The target is a PepSY domain-containing protein from Actinomycetota.

Target sequence: MFEAVEFIEIQEEGRPNPTPSERVLGTFADEQEAVAVGRAAKDQFHSEGRAEYAWWVVRNQGAQLANWIADSSNNQEFVLDLRTGQLVEVE

Starting nanobody (VHH) binder, numbered sequentially along the chain: QVQLQESGGGLVQAGGSLRLSCAASGSISSDILIGWYRQAPGKQRELVAVINDNDSKLADSVKGRFTISRDNAKNTVYLQMDSLRPEDTAVYYCNAIDFASATASYWGQGTQVTVSS

All structures and effects on binding described here are computational predictions, not measurements.

## Variant 1: K57F/T103F/Y106L

K57F/T103F/Y106L is predicted to weaken binding greatly compared with the starting design. In the starting binder, K57 in CDR2 lies against target F78, L87 and E89, while T103 and Y106 in CDR3 meet target F7 and N17, respectively. The variant cannot be placed reliably on the target, so the loss cannot be traced to a particular contact.

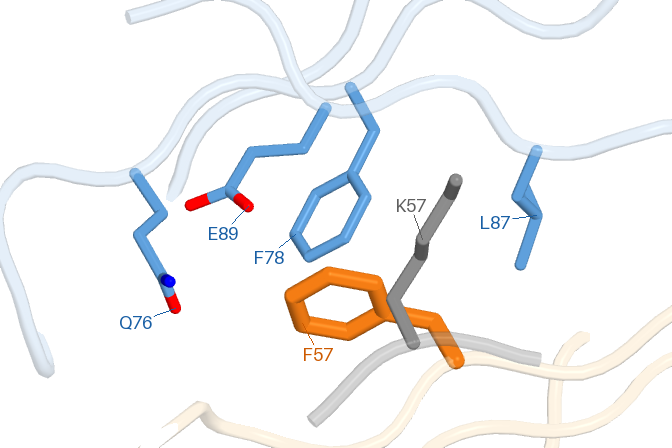
K57F beside target F78, L87 and E89, with the old side chain in gray, the new one in orange and target residues in blue. Only one of the repeated predictions is pictured each time, with dashes for its possible hydrogen bonds; only those that persist from model to model count as bonds in the text.

## Variant 2: D55L/F99L/T103D

The set D55L/F99L/T103D falls far below the running best, still the starting design, in predicted binding. Binder D55 originally hydrogen-bonds to the backbone of target L87, and binder F99 rests against target N67, L80 and L82. A leucine side chain at 55 cannot make that hydrogen bond, which may contribute, although no dependable structure is available to confirm it.

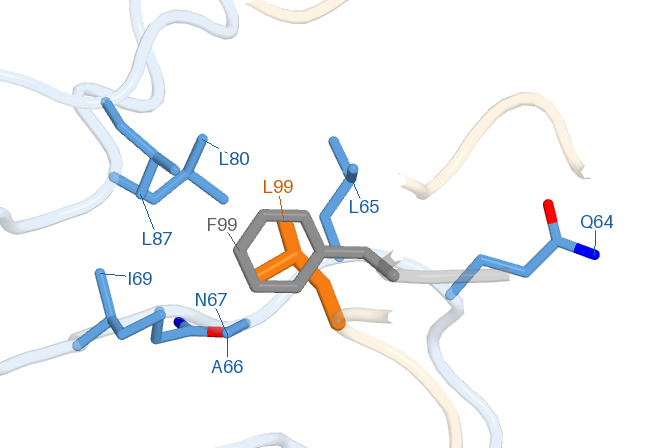
F99L among target Q64, N67, I69 and L80.

## Variant 3: L58F/T103Y/Y106R

With L58F/T103Y/Y106R in place, the binder is expected to bind far more weakly than the running best. Binder L58 only grazes target Q76 beforehand. The CDR3 substitutions enlarge the residue facing target F7 and put a positive charge on the one facing target N17. The new binding geometry is uncertain, leaving the cause open.

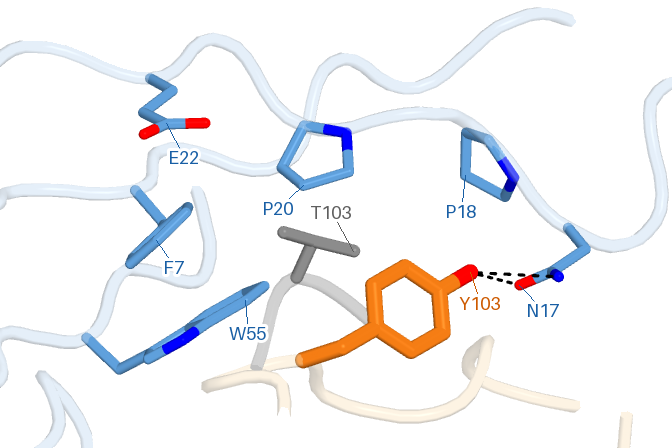
T103Y with target F7, N17, P18 and W55.

## Variant 4: N95Y/A102F/S105R

Relative to the running best, N95Y/A102F/S105R weakens the modelled association. Binder N95 and A102 originally brush target Y53 and F7, while binder S105 hydrogen-bonds to target E9 and lies against target W55. All three replacements are larger, so crowding along CDR3 is plausible, but their contacts cannot be assigned with confidence.

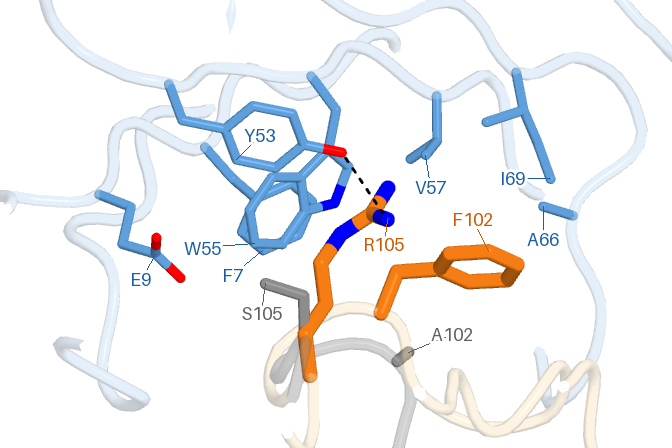
S105R and A102F with target F7, E9, Y53 and W55.

## Variant 5: L33V/D55E/Y106R

The calculations predict weaker binding for L33V/D55E/Y106R. In the running best, L33 in CDR1 makes hydrophobic contact with target I69 and L87. Valine shortens that side chain, while glutamate lengthens the one that bonds to the target L87 backbone. Either change in reach could matter, as could the arginine at binder position 106, but the variant yields no trustworthy complex.

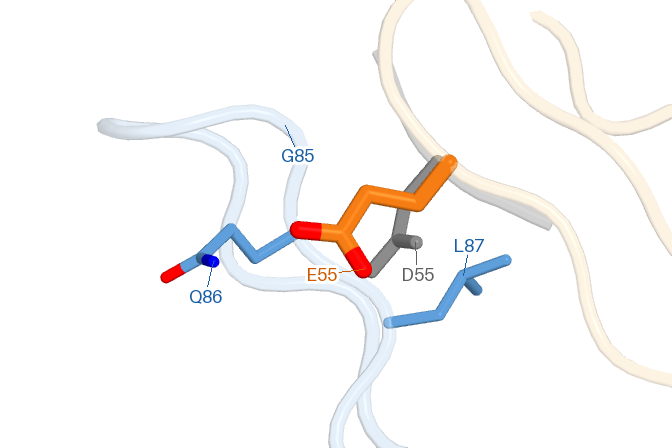
D55E near target G85, Q86 and L87, with the variant overlaid on the earlier design's pose.

## Variant 6: L58I/T103W/A104P

Upon L58I/T103W/A104P, the complex is predicted to form less readily. Binder P104 sits against target W55 more fully than alanine does, but W103 exchanges threonine's contact with target F7 for a glancing one with target W55, and I58 has no lasting partner.

The binder shifts, gaining a backbone hydrogen bond from its F99 to target A66. It also loses the hydrogen bonds from its L47 and S105 to target S73 and E9, and the salt bridge from its K63 to target E89. These losses may outweigh the gains.

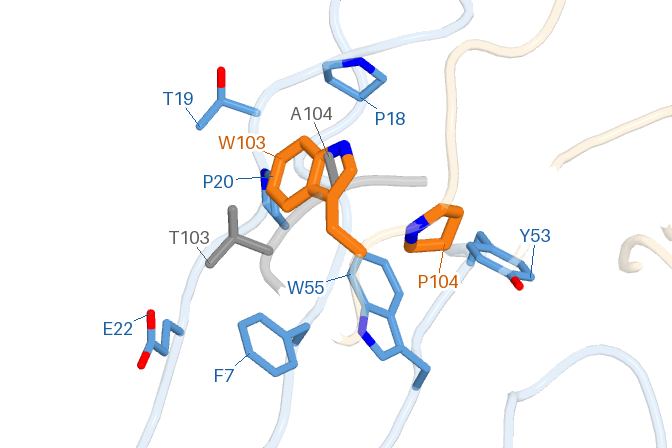
T103W and A104P with target F7, P18, Y53 and W55.

## Variant 7: D55V/S56L/F99L

D55V/S56L/F99L sharply weakens predicted binding. Two polar CDR2 residues beside target L87 become hydrophobic, removing the side chain that bonds to its backbone, and binder position 99 loses its ring beside target L80 and L82. Variant 2 likewise pairs a nonpolar residue at 55 with F99L, but neither gives a reliable structure or separates the two effects.

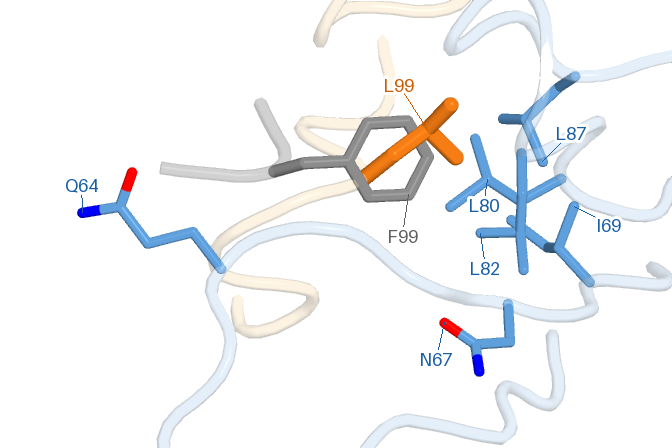
F99L with target N67, I69, L80 and L82.

## Variant 8: N52H/N54D/F99V

The set N52H/N54D/F99V roughly matches the running best in predicted binding and is not carried forward. Binder H52 trades asparagine's hydrogen bond to the target G85 backbone for contact with target L80, and binder D54 loses touch with G85. Binder V99 still reaches target L80 and L82 but gives up target Q64 and N67.

Elsewhere, new hydrogen bonds to target Y53 and W55 may offset those lost to target D71 and S73. In this combination, an aromatic residue at 99 appears dispensable.

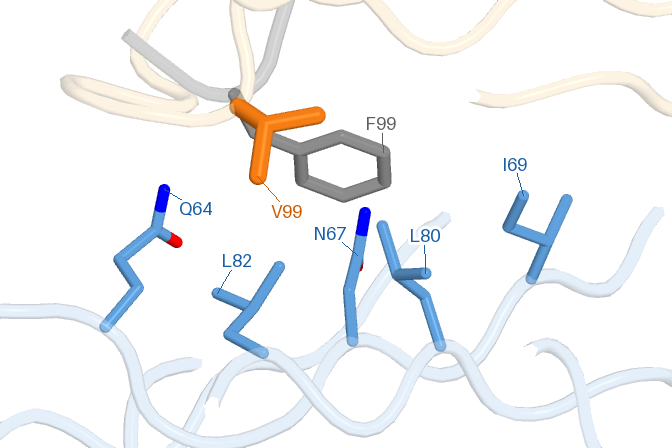
F99V beside target Q64, N67, L80 and L82.

## Variant 9: F99V/T103N/A104K

With F99V/T103N/A104K in place, the binder is predicted to underperform the running best by a wide margin. Binder A104 originally just reaches target W55, and a long, charged lysine may fit poorly there. Since variant 8 tolerates F99V, the other substitutions or the combination are more suspect, though the new contacts are unresolved.

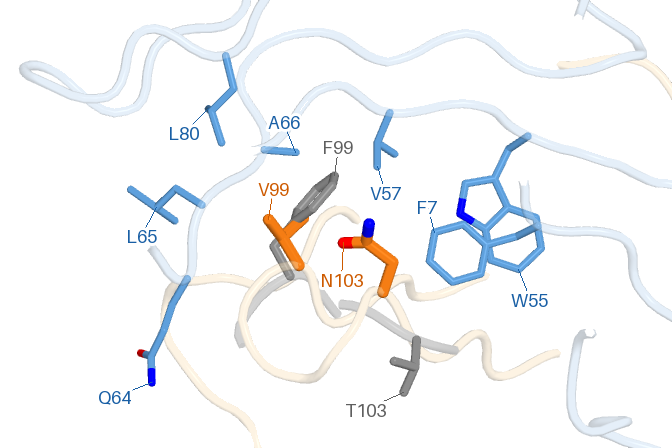
F99V and T103N with target F7, W55, Q64 and L80.

## Variant 10: L33F/D55A/A59S

Relative to the running best, L33F/D55A/A59S greatly weakens the computed association. Phenylalanine at binder position 33 may be too bulky for the leucine's place against target I69 and L87, and alanine at 55 has no side-chain group to bond to the target backbone. Binder A59 has only marginal contact with target Q76 to begin with. Without a credible placement, these explanations remain tentative.

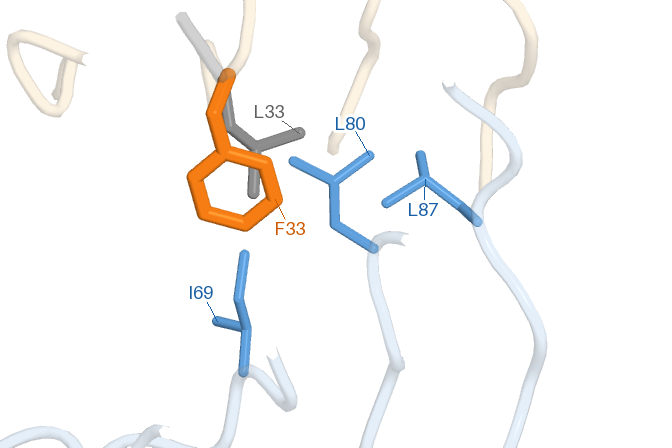
L33F beside target I69, L80 and L87, with the variant overlaid on the earlier design's pose.

## Variant 11: D55N/F99V/T103N

D55N/F99V/T103N is predicted to leave binding about unchanged, and the starting design remains the running best. Binder N55 keeps the hydrogen bond to the target L87 backbone, suggesting that this contact needs no charge. Binder V99 retains target L80 and L82, while N103 stays against target F7 and adds a hydrogen bond to target Q64. Packing grows around target I69 and D71, but framework hydrogen bonds to target D71 and S73 disappear.

This variant shares F99V/T103N with variant 9, so the gap between them reflects harm from A104K, help from D55N, or both.

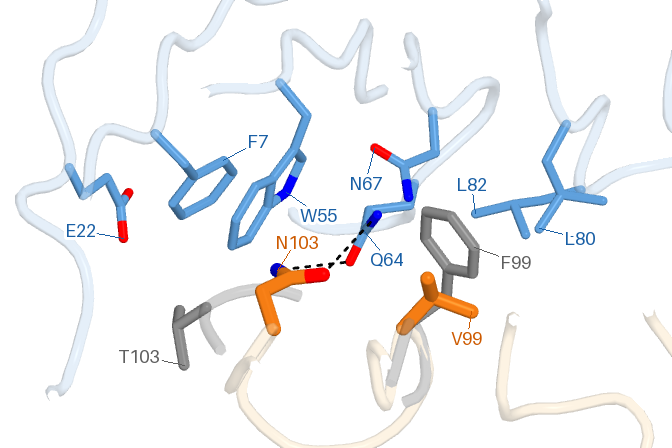
F99V and T103N with target F7, Q64, L80 and L82.

## Variant 12: D55K/T103D/Y106L

Upon D55K/T103D/Y106L, the complex is expected to form much less readily. The substitutions reverse the binder's charge beside target L87, place an acid where threonine meets the nonpolar ring of target F7, and remove the tyrosine beside target N17. Each could be unfavorable, but the modelled arrangement is too uncertain to distinguish them.

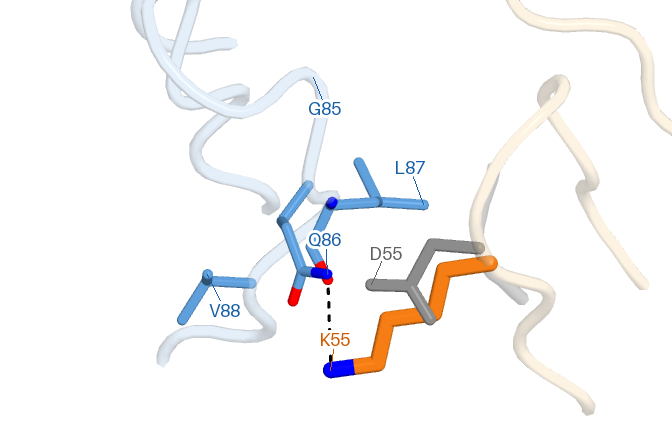
D55K alongside target G85, Q86, L87 and V88.

## Variant 13: L58S/F99W/T103V

L58S/F99W/T103V weakens predicted binding to the target. Tryptophan enlarges the binder ring that meets target L80 and L82, and may exceed the room available. Valine keeps roughly threonine's shape beside target F7, and serine replaces a leucine at the fringe of target Q76. No well-defined complex emerges to show which change matters.

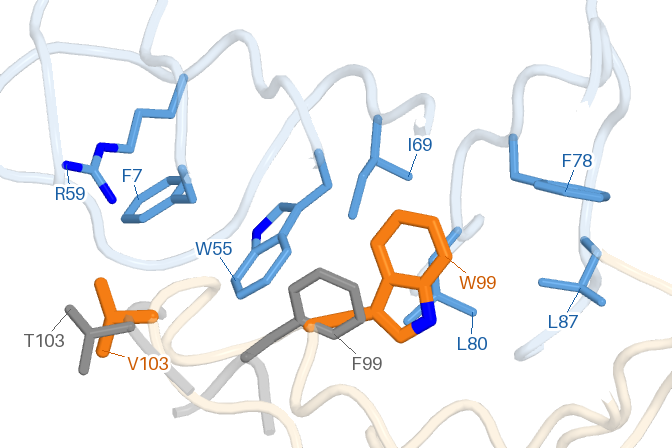
F99W and T103V with target F7, W55, I69 and L80.

## Variant 14: N54D/I97L/T103N

The set N54D/I97L/T103N outperforms the running best in predicted binding, and all three substitutions are carried forward. Whereas binder I97 only skims target Y53, L97 settles against target W55 and I69. Binder D54 and N103 preserve the existing contacts with target G85 and F7.

CDR3 also engages target P18, through a backbone hydrogen bond from S105 and packing by Y106, while the bonds from binder L47 to target S73 and binder S105 to target E9 are lost. Leucine branches farther from the backbone than isoleucine and may reach the hydrophobic surface better, although its contribution is not isolated.

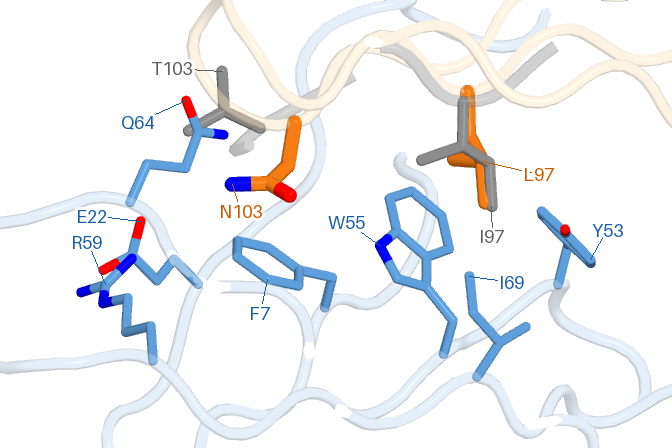
T103N and I97L with target F7, Y53, W55 and I69.

## Variant 15: N52H/D53L/F99V

With N52H/D53L/F99V in place, the binder approximately matches the new running best in predicted binding, and the set is not retained. Binder H52 again exchanges the hydrogen bond to target G85 for contact with target L80, and position 53 has no stable target contact before or after. Binder V99 keeps target L80 and L82 but meets target N67 instead of A66 and I69.

In the framework, Q44 gains a hydrogen bond to the target G49 backbone, Y37 releases target D71 and S73, and E46 approaches the like-charged target D71. The gains and losses appear to balance.

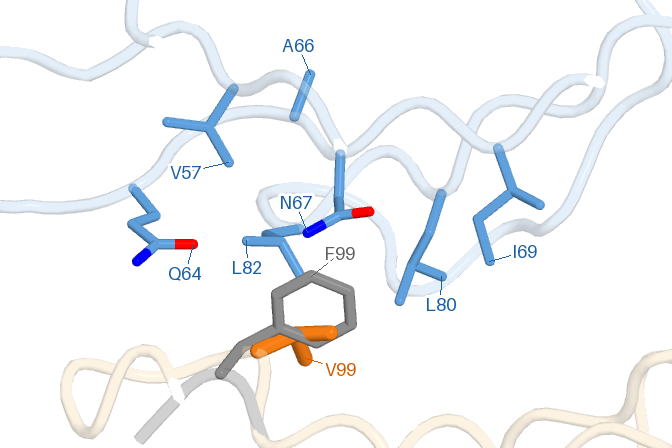
F99V among target A66, N67, I69, L80 and L82.

## Variant 16: L58T/L97F/S101N

Relative to the running best, L58T/L97F/S101N markedly weakens the predicted association. Binder F97 loses leucine's contacts with target W55 and I69 and finds no consistent replacement. Position 58 remains peripheral, and 101 remains unengaged. The salt bridge to target E89 also disappears, as do the contacts of binder D54 and A104 with target G85 and P18. A poor fit of the rigid ring at 97 is a plausible cause, though it is not tested alone.

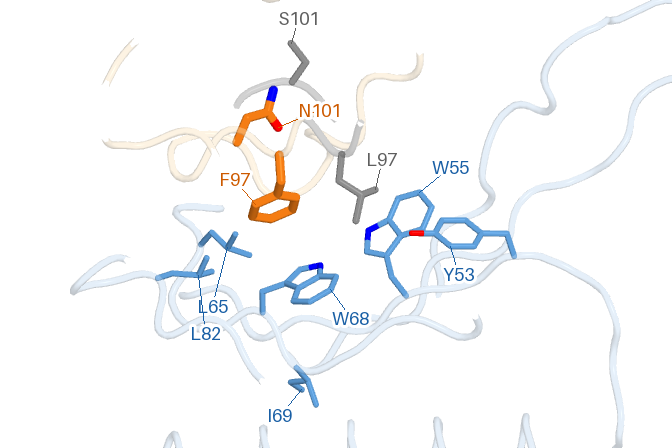
L97F and S101N with target Y53, W55, L65 and I69.

## Variant 17: D54E/D55E/F99G

The calculations predict much weaker binding for D54E/D55E/F99G. Glycine removes the binder side chain covering target A66, I69, L80 and L82, leaving only faint contact with target Q64 to A66. Binder E54 loses target G85, and binder D60 loses its backbone hydrogen bond to target Q76. Because E55 keeps the bond to the target L87 backbone, the vacated hydrophobic patch seems a likelier explanation than the change at 55.

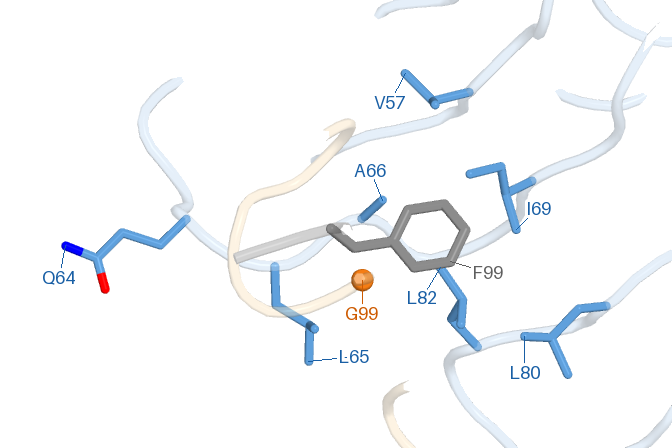
F99G with target Q64, A66, I69, L80 and L82.

## Variant 18: N52H/D53L/A59T

Upon N52H/D53L/A59T, the complex is predicted to form more readily, and this variant becomes the running best. Here binder H52 keeps the hydrogen bond to the target G85 backbone while also lying against target L80, G85 and L87. Binder T59 turns alanine's slight contact with target F78 into packing, and L53 has no stable partner. Framework Q44 and E46 gain hydrogen bonds to target G49 and S73, although E46 nears the acidic target D71 and Y37 loses target D71 and S73.

Variant 15 also carries N52H/D53L, so the advantage over it comes from adding T59, keeping F99, or both.

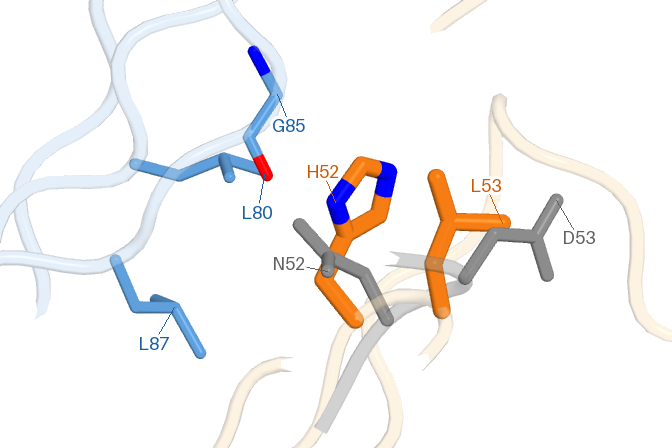
N52H and D53L with target L80, G85 and L87.

## Variant 19: N95D/F99V/S105N

N95D/F99V/S105N greatly weakens predicted binding and is not kept. Binder D95 loses asparagine's hydrogen bond and packing with target Y53, and V99 retains target Q64 and L82 but not L80. Binder N105 gives up serine's backbone bond to target P18 and its close fit against target Y53 and W55, while binder N103 also disengages from W55. As valine at 99 is tolerated in other combinations, disruption around these two target aromatics may account for much of the decline.

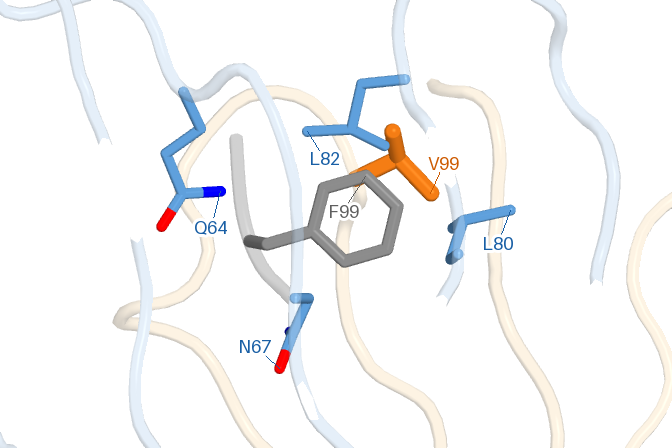
F99V with target Q64, N67, L80 and L82.

## Final design

The best design is variant 18, which carries N52H/D53L/N54D/A59T/I97L/T103N. Its predicted binding is far better than that of the starting design, and its interface is modelled with moderate confidence.

Final sequence: QVQLQESGGGLVQAGGSLRLSCAASGSISSDILIGWYRQAPGKQRELVAVIHLDDSKLTDSVKGRFTISRDNAKNTVYLQMDSLRPEDTAVYYCNALDFASANASYWGQGTQVTVSS

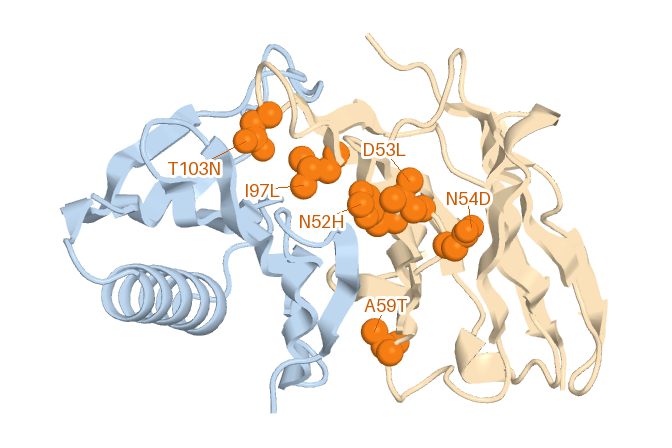
The whole final complex, with the target in pale blue, the binder in pale orange and side chains that differ from the start as orange spheres.

## What the target wants from a binder

The predictions favor hydrophobic side chains of matched size over the target's strands: binder L33 against target I69, L80 and L87, binder L97 against target W55, and binder F99 against target L80 and L82. Valine sometimes suffices at 99 but appears in no improved variant.

In CDR2, they favor polar groups that bond to the target backbone, with histidine at 52 for target G85 and aspartate or asparagine at 55 for target L87. Binder K57 and T59 cover target F78. In CDR3, the preferred design places compact, neutral polar residues (N95, N103 and S105) around target F7, Y53 and W55, with Y106 against target P18. Framework Y37, D60, K63 and W107 add polar links to target Y53, Q76, E89 and E9, respectively.

Because the substitutions come in sets, the cautions apply to combinations. The predictions disfavor sets that put glycine, leucine or tryptophan at binder position 99, phenylalanine at 97, a nonpolar residue, lysine or glutamate at 55, or an aromatic or acidic residue at 103. Every tested set that replaces binder L33, L58, N95, A104, S105 or Y106 is also predicted to bind more weakly.